# A minibinder against the small subunit of dioxoin dioxygenase

A tryptophan in a surface loop is the landmark of this site on the small subunit of dioxoin dioxygenase from Sphingomonadaceae. Nearby runs a target helix that carries a methionine among lysines and an arginine. A 75-residue minibinder meets this surface with its helices 3 and 4. All structures and binding outcomes here are computational estimates, and none has been measured.

Target sequence: MSSQVKTTDDRLRIQWEVEQFLYEEAALLAERRFEDWYALIAEDIHYAVPAREVRILKDIDKQFLPLSKGAHFEDNYKSLGMRVKKLSDHRTWVENPPMYQRTAVTNVRVRETDVAGEYEAYSNIAFTRSRLEKVYPPLIGYRHDLVRRSDGPLGFRLARRTVYLDHAVLPGSGISTFL

Starting binder: SIAERLESAVLAGDEDGMIDAQRAYIRAAESPMDGADMAINQALRIGAKNDDPQVDRNIERALDLVDPVRREALQ

Predicted starting complex, target first:
Amino acid sequence: MSSQVKTTDDRLRIQWEVEQFLYEEAALLAERRFEDWYALIAEDIHYAVPAREVRILKDIDKQFLPLSKGAHFEDNYKSLGMRVKKLSDHRTWVENPPMYQRTAVTNVRVRETDVAGEYEAYSNIAFTRSRLEKVYPPLIGYRHDLVRRSDGPLGFRLARRTVYLDHAVLPGSGISTFL
Amino acid sequence: SIAERLESAVLAGDEDGMIDAQRAYIRAAESPMDGADMAINQALRIGAKNDDPQVDRNIERALDLVDPVRREALQ
Repeated sequence: MSSQVKTTDDRLRIQWEVEQFLYEEAALLAERRFEDWYALIAEDIHYAVPAREVRILKDIDKQFLPLSKGAHFEDNYKSLGMRVKKLSDHRTWVENPPMYQRTAVTNVRVRETDVAGEYEAYSNIAFTRSRLEKVYPPLIGYRHDLVRRSDGPLGFRLARRTVYLDHAVLPGSGISTFL
Repeated sequence: SIAERLESAVLAGDEDGMIDAQRAYIRAAESPMDGADMAINQALRIGAKNDDPQVDRNIERALDLVDPVRREALQ
């Protein structure tokens, strides 16, 4: 019994640690430190932003399509690395001038899993972008993350992220749009 | 669809097909930058579903070809 139950102090520490990881991750991305961000990514990562349909309330549980039907983004460790490599290549026009972006991460809720050292985290996000004189509408939604304790930077790696946007359409999705 | 055209071109290493699909993305989008980003994201999605080093090289090539296609559209 006691080995399966965390004390209040343990839960507070875990909550704080996971929050700090998510806040520092967001800072790296806003600072365009994409290689530092990539070092936070687990090699078995699944990253997805599923497509959304507008549904009436009786069918609201079907609003997010299966990934096989389409997604705004679906990446693994390799494809995220290709994206970071392209962003780091100063000789290209892609995102030059850069897309400036920032994510406000709020309402973090951390949950234990059956695997020691792995935690689920839910967070709300408000993501802003601008490029040249164009300011895009904010993207609002929430994320369901799996984070895993690690010897690497910040003490965790991101092992899964699914982003549920409140928008059916995702205009101007830039290659540096890491939600 | 444009996404299927780009996928076929990337899997085949067909650079002219890549350029044609990228131009189609740019014409369909609200801006050339948005269209180029859509093309890049589709190419990366192919990599997430394929574990073939030749496909990875074709994807990297497609990513590089977007630069002149986007530049053309902005001029």

Each candidate makes one mutation in the running best, initially the starting binder, and is compared with it. Mutations are always in the binder.

## The Trp93 loop and the face of helix 3

Arg70→Leu is computed to be favorable. In helix 4, the arginine lies against the target's Trp93 and hydrogen-bonds to its backbone, but it also brings a positive charge close to target Arg131. Leucine gives up the hydrogen bond and rests on both Trp93 and Val94. Elsewhere, binder Asp67 gains a hydrogen bond to target Thr92, while target Lys86 loses its packing with binder Leu63 and its salt bridge with binder Asp64. The benefit probably comes from covering a nonpolar patch and relieving charge repulsion. This candidate becomes the running best.

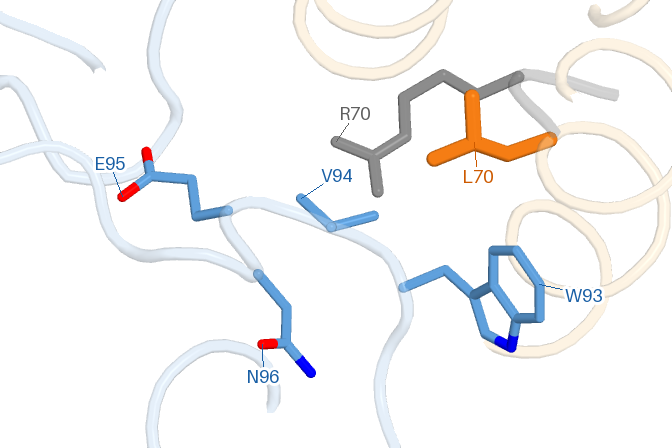
Arg70→Leu, with the old side chain in gray, the new one in orange, and target Trp93, Val94, Glu95 and Asn96 in blue. The close-ups each come from a single predicted structure, whose polar contacts are dashed; the text counts only contacts that most of the models share.

Arg71→Ala leaves predicted binding about the same. This next residue of helix 4 touches target Trp93 as either arginine or alanine, which suggests that the long charged side chain adds little. A distant salt bridge between binder Asp34 and target Lys134 also disappears. The running best keeps Arg71.

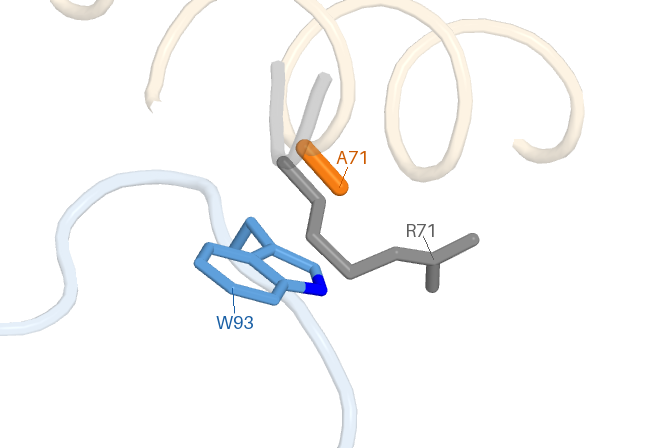
Arg71→Ala beside the target's Trp93.

With Asp37→Val, the design is about as likely to bind as before, by the model. The aspartate in helix 3 has mixed surroundings: it forms a salt bridge with target Arg131 but lies near the like charge of target Glu95. Valine removes both interactions, which may roughly cancel, and stays against target Gly174. Binder Met33 gains contact with target Val94, while binder Asp34 loses its links to target Lys134 and Tyr136. The mutation is not carried forward.

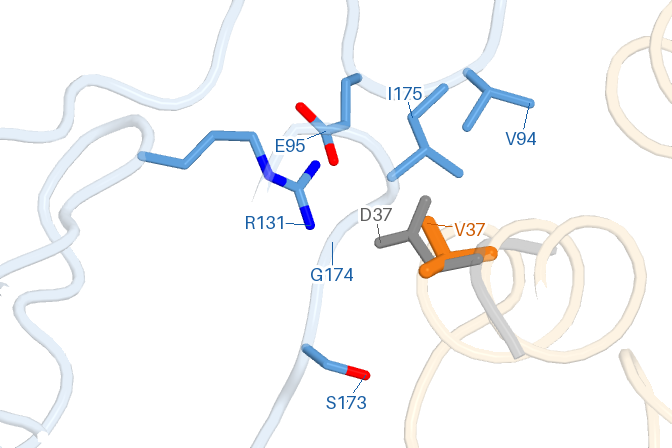
Asp37→Val among target Val94, Glu95, Arg131 and Gly174.

Ala48→His is computed to be neutral. The alanine, in helix 3, touches target Asp75 and hydrogen-bonds through its backbone to target Asn76. Histidine lies against target Glu74 and Asp75 and hydrogen-bonds to Glu74 instead, and binder Asp34 again loses its links. A new polar contact has to repay the cost of displacing water, so this exchange may simply break even. The running best is unchanged.

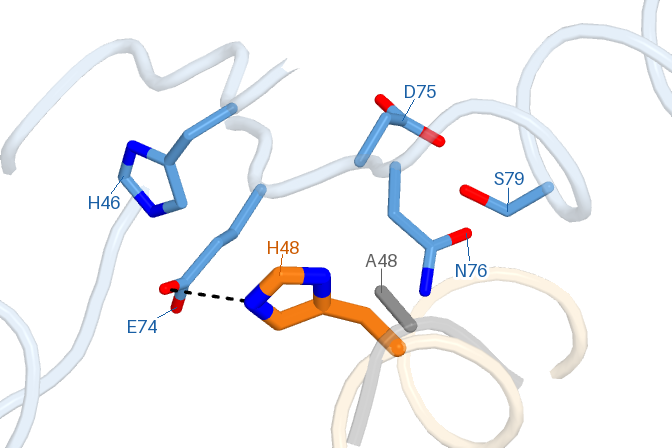
Ala48→His with target Glu74, Asp75, Asn76 and Ser79.

Leu74→Val brings neither a predicted gain nor a loss. Both side chains reach target Trp93 from the end of helix 4, so the shorter one appears sufficient. Binder Met33 picks up target Val94, and binder Asp34 once more lets go of target Lys134 and Tyr136. That these Asp34 contacts keep vanishing without a net penalty suggests they contribute little. Leu74 stays.

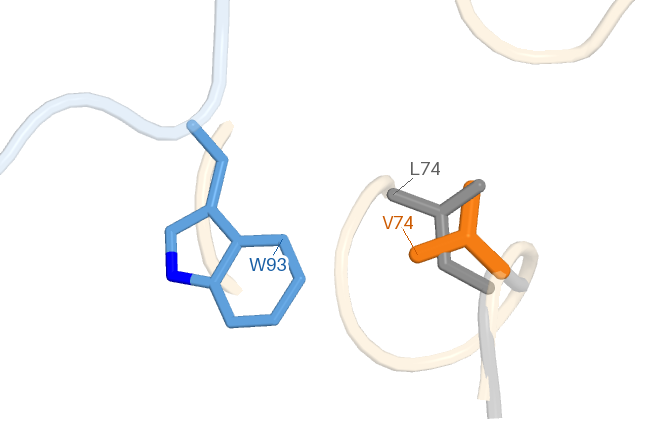
Leu74→Val next to target Trp93.

## Helix 4 along Met82 and Lys86

Leu63→Trp gives a poorer predicted binder. Leu63, midway along helix 4, makes a backbone hydrogen bond to target Lys86. Tryptophan spreads over target Met82, Lys85 and Lys86, but that bond is gone. The large ring may fit awkwardly between the helices, so that touching more of the target fails to improve the fit. The leucine is retained.

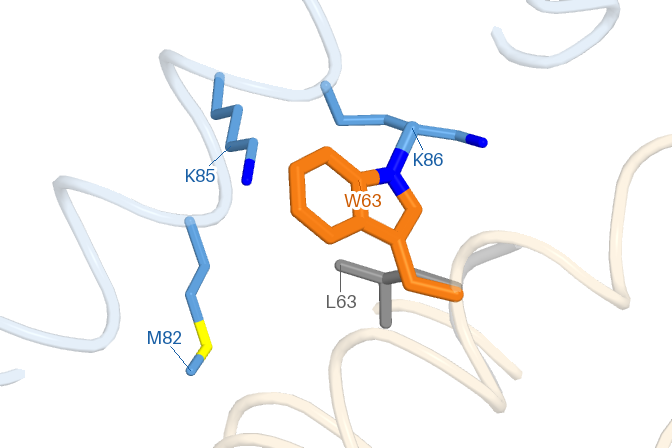
Leu63→Trp facing target Met82, Lys85 and Lys86.

Asp67→Thr is a predicted loss. The aspartate ties helix 4 to both the target helix and the tryptophan loop. It forms a salt bridge with Lys86, hydrogen-bonds to Thr92 and the Trp93 backbone, and nestles against those same loop residues. Threonine only grazes Lys86 and Thr92, and binder Arg71 comes away from Trp93. A neutral hydroxyl apparently cannot replace a carboxylate that serves several partners at once, and Asp67 stays.

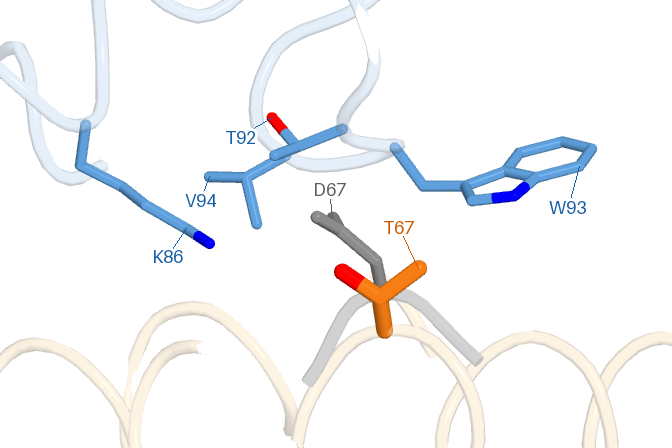
Asp67→Thr with target Lys86, Thr92, Trp93 and Val94.

Ile59→Val makes the design more likely to bind, by the model. Isoleucine at this helix 4 position only brushes target Met82, whereas the smaller valine settles against it. Binder Leu44 also gains contact with target Ser79, so trimming the side chain may let the helices seat more snugly. Binder Glu30 and Asp34 lose their salt bridges to target Lys134, and Asp34 its hydrogen bond to target Tyr136. Val59 joins Leu70 in the running best.

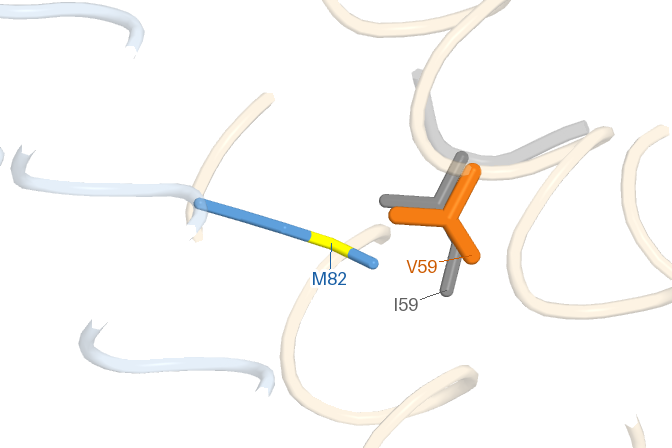
Ile59→Val opposite the target's Met82.

## Helix 3, from its middle to its N-terminal end

Leu44→His is computed to be strongly unfavorable. The leucine sits in helix 3 against target Ser79, Met82 and Arg83. Histidine keeps Met82 and Arg83 but loses Ser79. Among other changes, binder Asn41 loses its hydrogen bond to Arg83, and binder Asp56 its contact with Met82. A flat polar ring is probably a poor match for a surface formed partly by methionine and the hydrocarbon stem of arginine. The running best keeps Leu44.

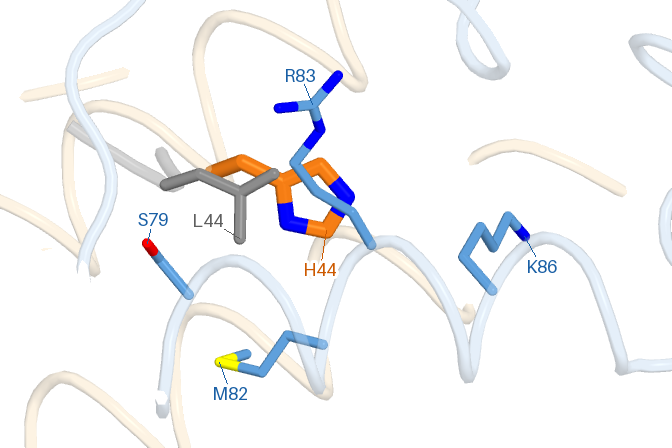
Leu44→His amid target Ser79, Met82, Arg83 and Lys86.

With Asp34→Leu, the design is less likely to bind, by the model. In the running best this aspartate, early in helix 3, has no lasting partner on the target, while leucine reaches target Gly172. The contacts do not explain the loss, and the mutation is set aside.

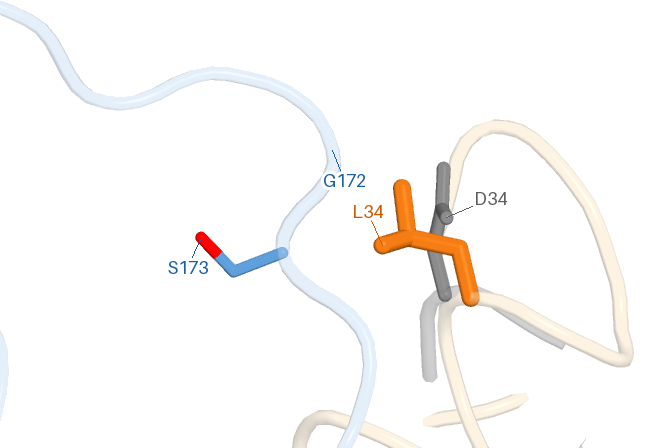
Asp34→Leu near target Gly172 and Ser173.

Met33→Tyr comes out as a predicted loss. The methionine, also early in helix 3, skims target Trp93, Glu95, Asn96 and Arg131. Tyrosine leans on Arg131 alone, and binder Asp67 gains packing against Trp93. A flexible chain may suit this uneven loop surface better than a rigid ring, though the contacts offer no clear cause. Met33 remains.

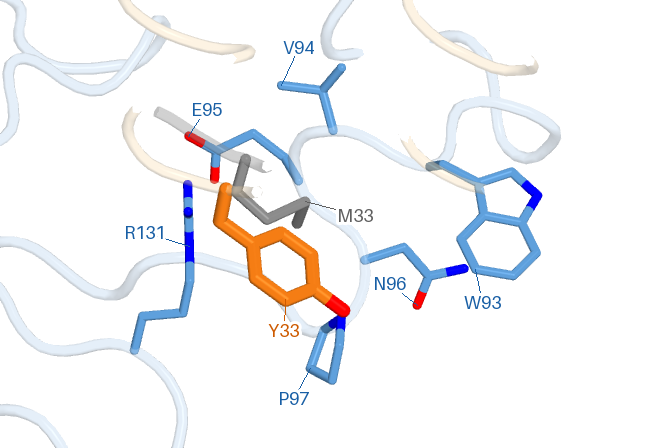
Met33→Tyr with target Trp93, Glu95, Asn96 and Arg131.

## The target helix and its two ends

Asp67→Met yields a far poorer predicted binder. Methionine touches target Trp93 from helix 4, but it cannot reproduce the aspartate's salt bridge to Lys86 or its hydrogen bonds to Thr92 and the Trp93 backbone. Binder Asp64 pairs with Lys86 instead, while binder Leu63 loses its bond to that lysine and binder Val59 and Glu60 part from target Met82. Together with the threonine result, this suggests that the position needs a well-placed carboxylate, even with the like charge of target Asp89 nearby. Asp67 is kept.

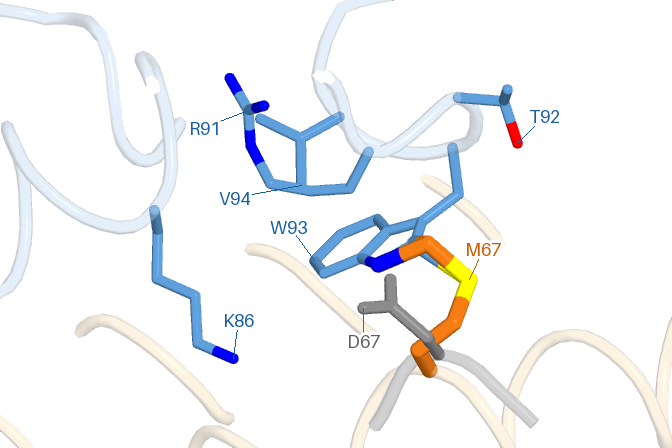
Asp67→Met beside target Lys86, Thr92 and Trp93.

Ala48→Val is a predicted gain. In the running best, this helix 3 alanine offers only a backbone hydrogen bond to target Asn76. Valine trades it for packing against target Asp75, while the contact between binder Val59 and target Met82 loosens. Histidine also reached Asp75, in an earlier background and without benefit, so the advantage may lie in valine's compact nonpolar shape. Val48 is carried forward with Val59 and Leu70.

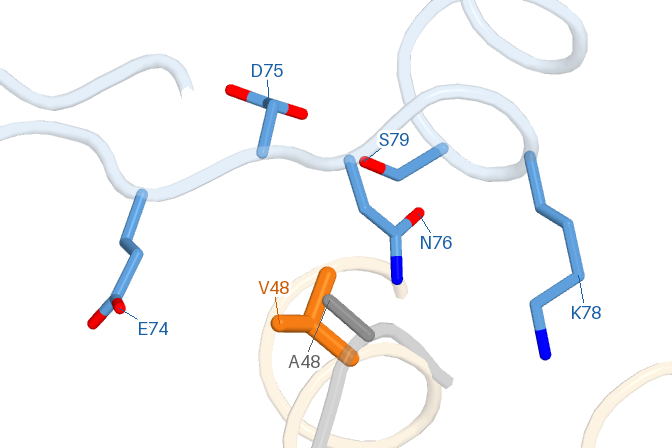
Ala48→Val alongside target Glu74, Asp75, Asn76, Lys78 and Ser79.

Asp51→Trp is computed to be unfavorable. The position lies in a binder loop, and neither residue holds a persistent contact with the target, so the contacts leave the result unexplained. In general, an exposed loop accommodates aspartate more readily than a large hydrophobic ring. The running best is unchanged.

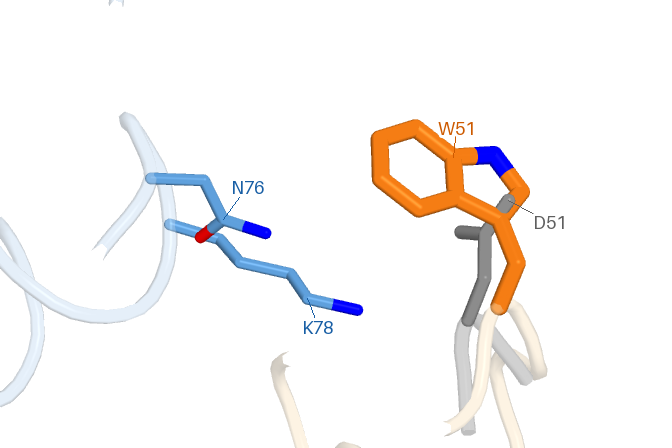
Asp51→Trp with the target's Asn76 and Lys78.

Leu44→Tyr makes the design much less likely to bind, by the model. Tyrosine meets the same target residues as leucine, namely Ser79, Met82 and Arg83, but the surrounding contacts rearrange. On helix 3, Asn41 gains target Phe73 and Ser173, and Arg45 gains target Ala71. On helix 4, Asp56 and Asp67 lose their packing against target Met82 and Thr92 respectively, and Leu63 loses its bond to target Lys86. As with histidine, a polar aromatic ring seems to disturb a fit that leucine provides. Leu44 stays.

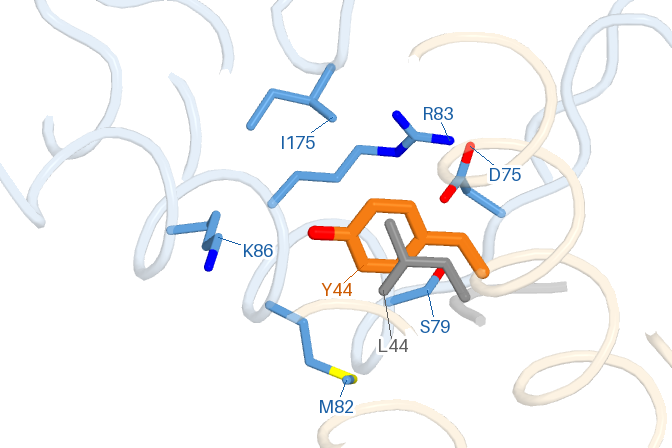
Leu44→Tyr among target Ser79, Met82, Arg83 and Ile175.

Val59→Ser produces a poorer predicted binder. Valine now makes only light contact with target Met82, and serine has no stable target contact at all. Binder Asp56 also leaves Met82, although binder Glu60 gains a salt bridge to target Lys85. With valine ahead of both isoleucine and serine, a modest hydrophobic side chain may be what positions this part of helix 4 best. Val59 is retained.

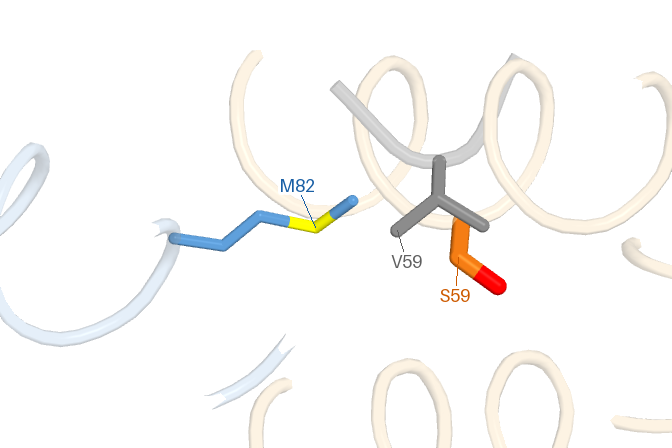
Val59→Ser across from target Met82.

## The flanks of the site

Leu70→Tyr is a large predicted loss. Leucine covers target Trp93 and Val94, whereas tyrosine extends to Glu95 and Asn96 as well and hydrogen-bonds to the Glu95 backbone. The binder also shifts on the target. Its Asp34 regains target Lys134 and Tyr136, but its Ile40, Asn41 and Leu44 lose target Val94, Arg83 and Ser79 respectively. The longer side chain seems to win local contacts at the expense of the center of the interface. The running best keeps Leu70.

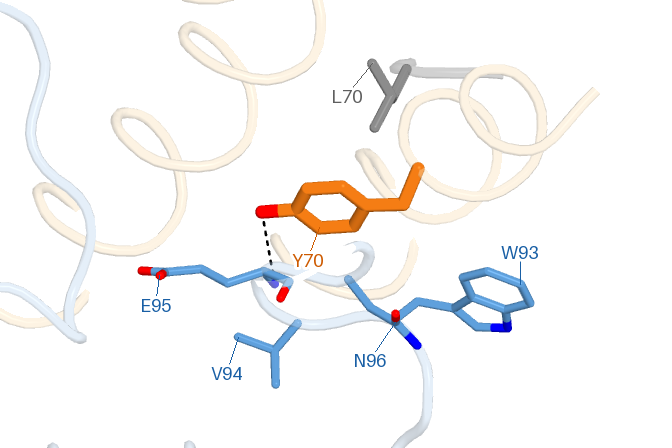
Leu70→Tyr, with the old binder laid onto the new pose, beside target Trp93, Val94, Glu95 and Asn96.

Arg45→Lys makes no appreciable difference to predicted binding. The helix 3 arginine has only a glancing contact with target His72, while lysine hydrogen-bonds to the backbone of target Ala71. Both are long and positively charged, and they appear interchangeable here. The mutation is not adopted.

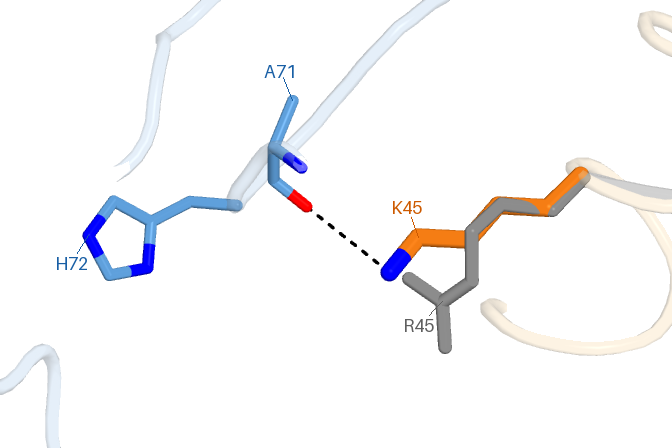
Arg45→Lys next to target Ala71 and His72.

## The whole interface

The overall best design carries Ala48→Val + Ile59→Val + Arg70→Leu. It is a far better predicted binder than the start, and its interface is modelled with confidence.

Final binder: SIAERLESAVLAGDEDGMIDAQRAYIRAAESPMDGADMAINQALRIGVKNDDPQVDRNVERALDLVDPVLREALQ

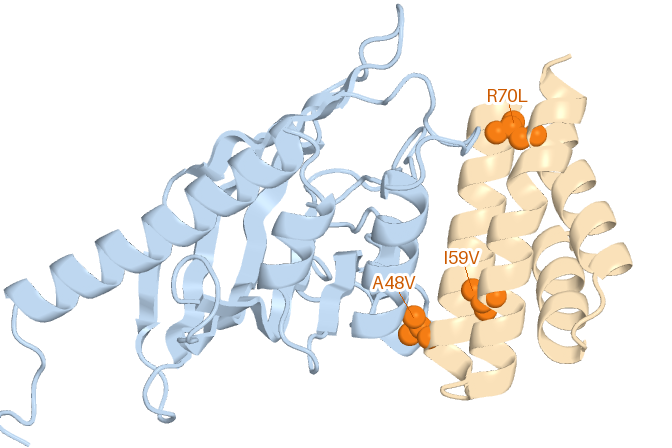
The whole final complex, with the target in pale blue, the binder in pale orange, and the side chains changed by Ala48→Val + Ile59→Val + Arg70→Leu as orange spheres.

The predictions favor a binder anchored at positions 44, 67 and 70. Position 44 wants an aliphatic side chain, leucine here, against target Ser79, Met82 and Arg83. Position 67 wants an aspartate that links target Lys86 to Thr92 and the Trp93 backbone. Position 70 wants a medium-sized nonpolar residue, again leucine, over target Trp93 and Val94.

Around these anchors, the predictions favor compact valines at binder positions 48 and 59, and retaining Met33, Asp34, Asp51 and Leu63 over the replacements tried. Positions 37, 45, 71 and 74 each tolerate the mutation tested. Binder Ile40 against target Val94 and Ile175, binder Asn41 bonded to target Arg83, and binder Asp56 paired with target Lys78 also belong to the modelled interface, though no candidate tests them directly.

The changes to avoid, by the model, are polar rings at 44, loss of the carboxylate at 67, a small polar residue at 59, and bulky aromatics at 33, 51, 63 or 70. On this target, predicted binding gains more from side chains that fit the available space than from larger ones that reach additional residues.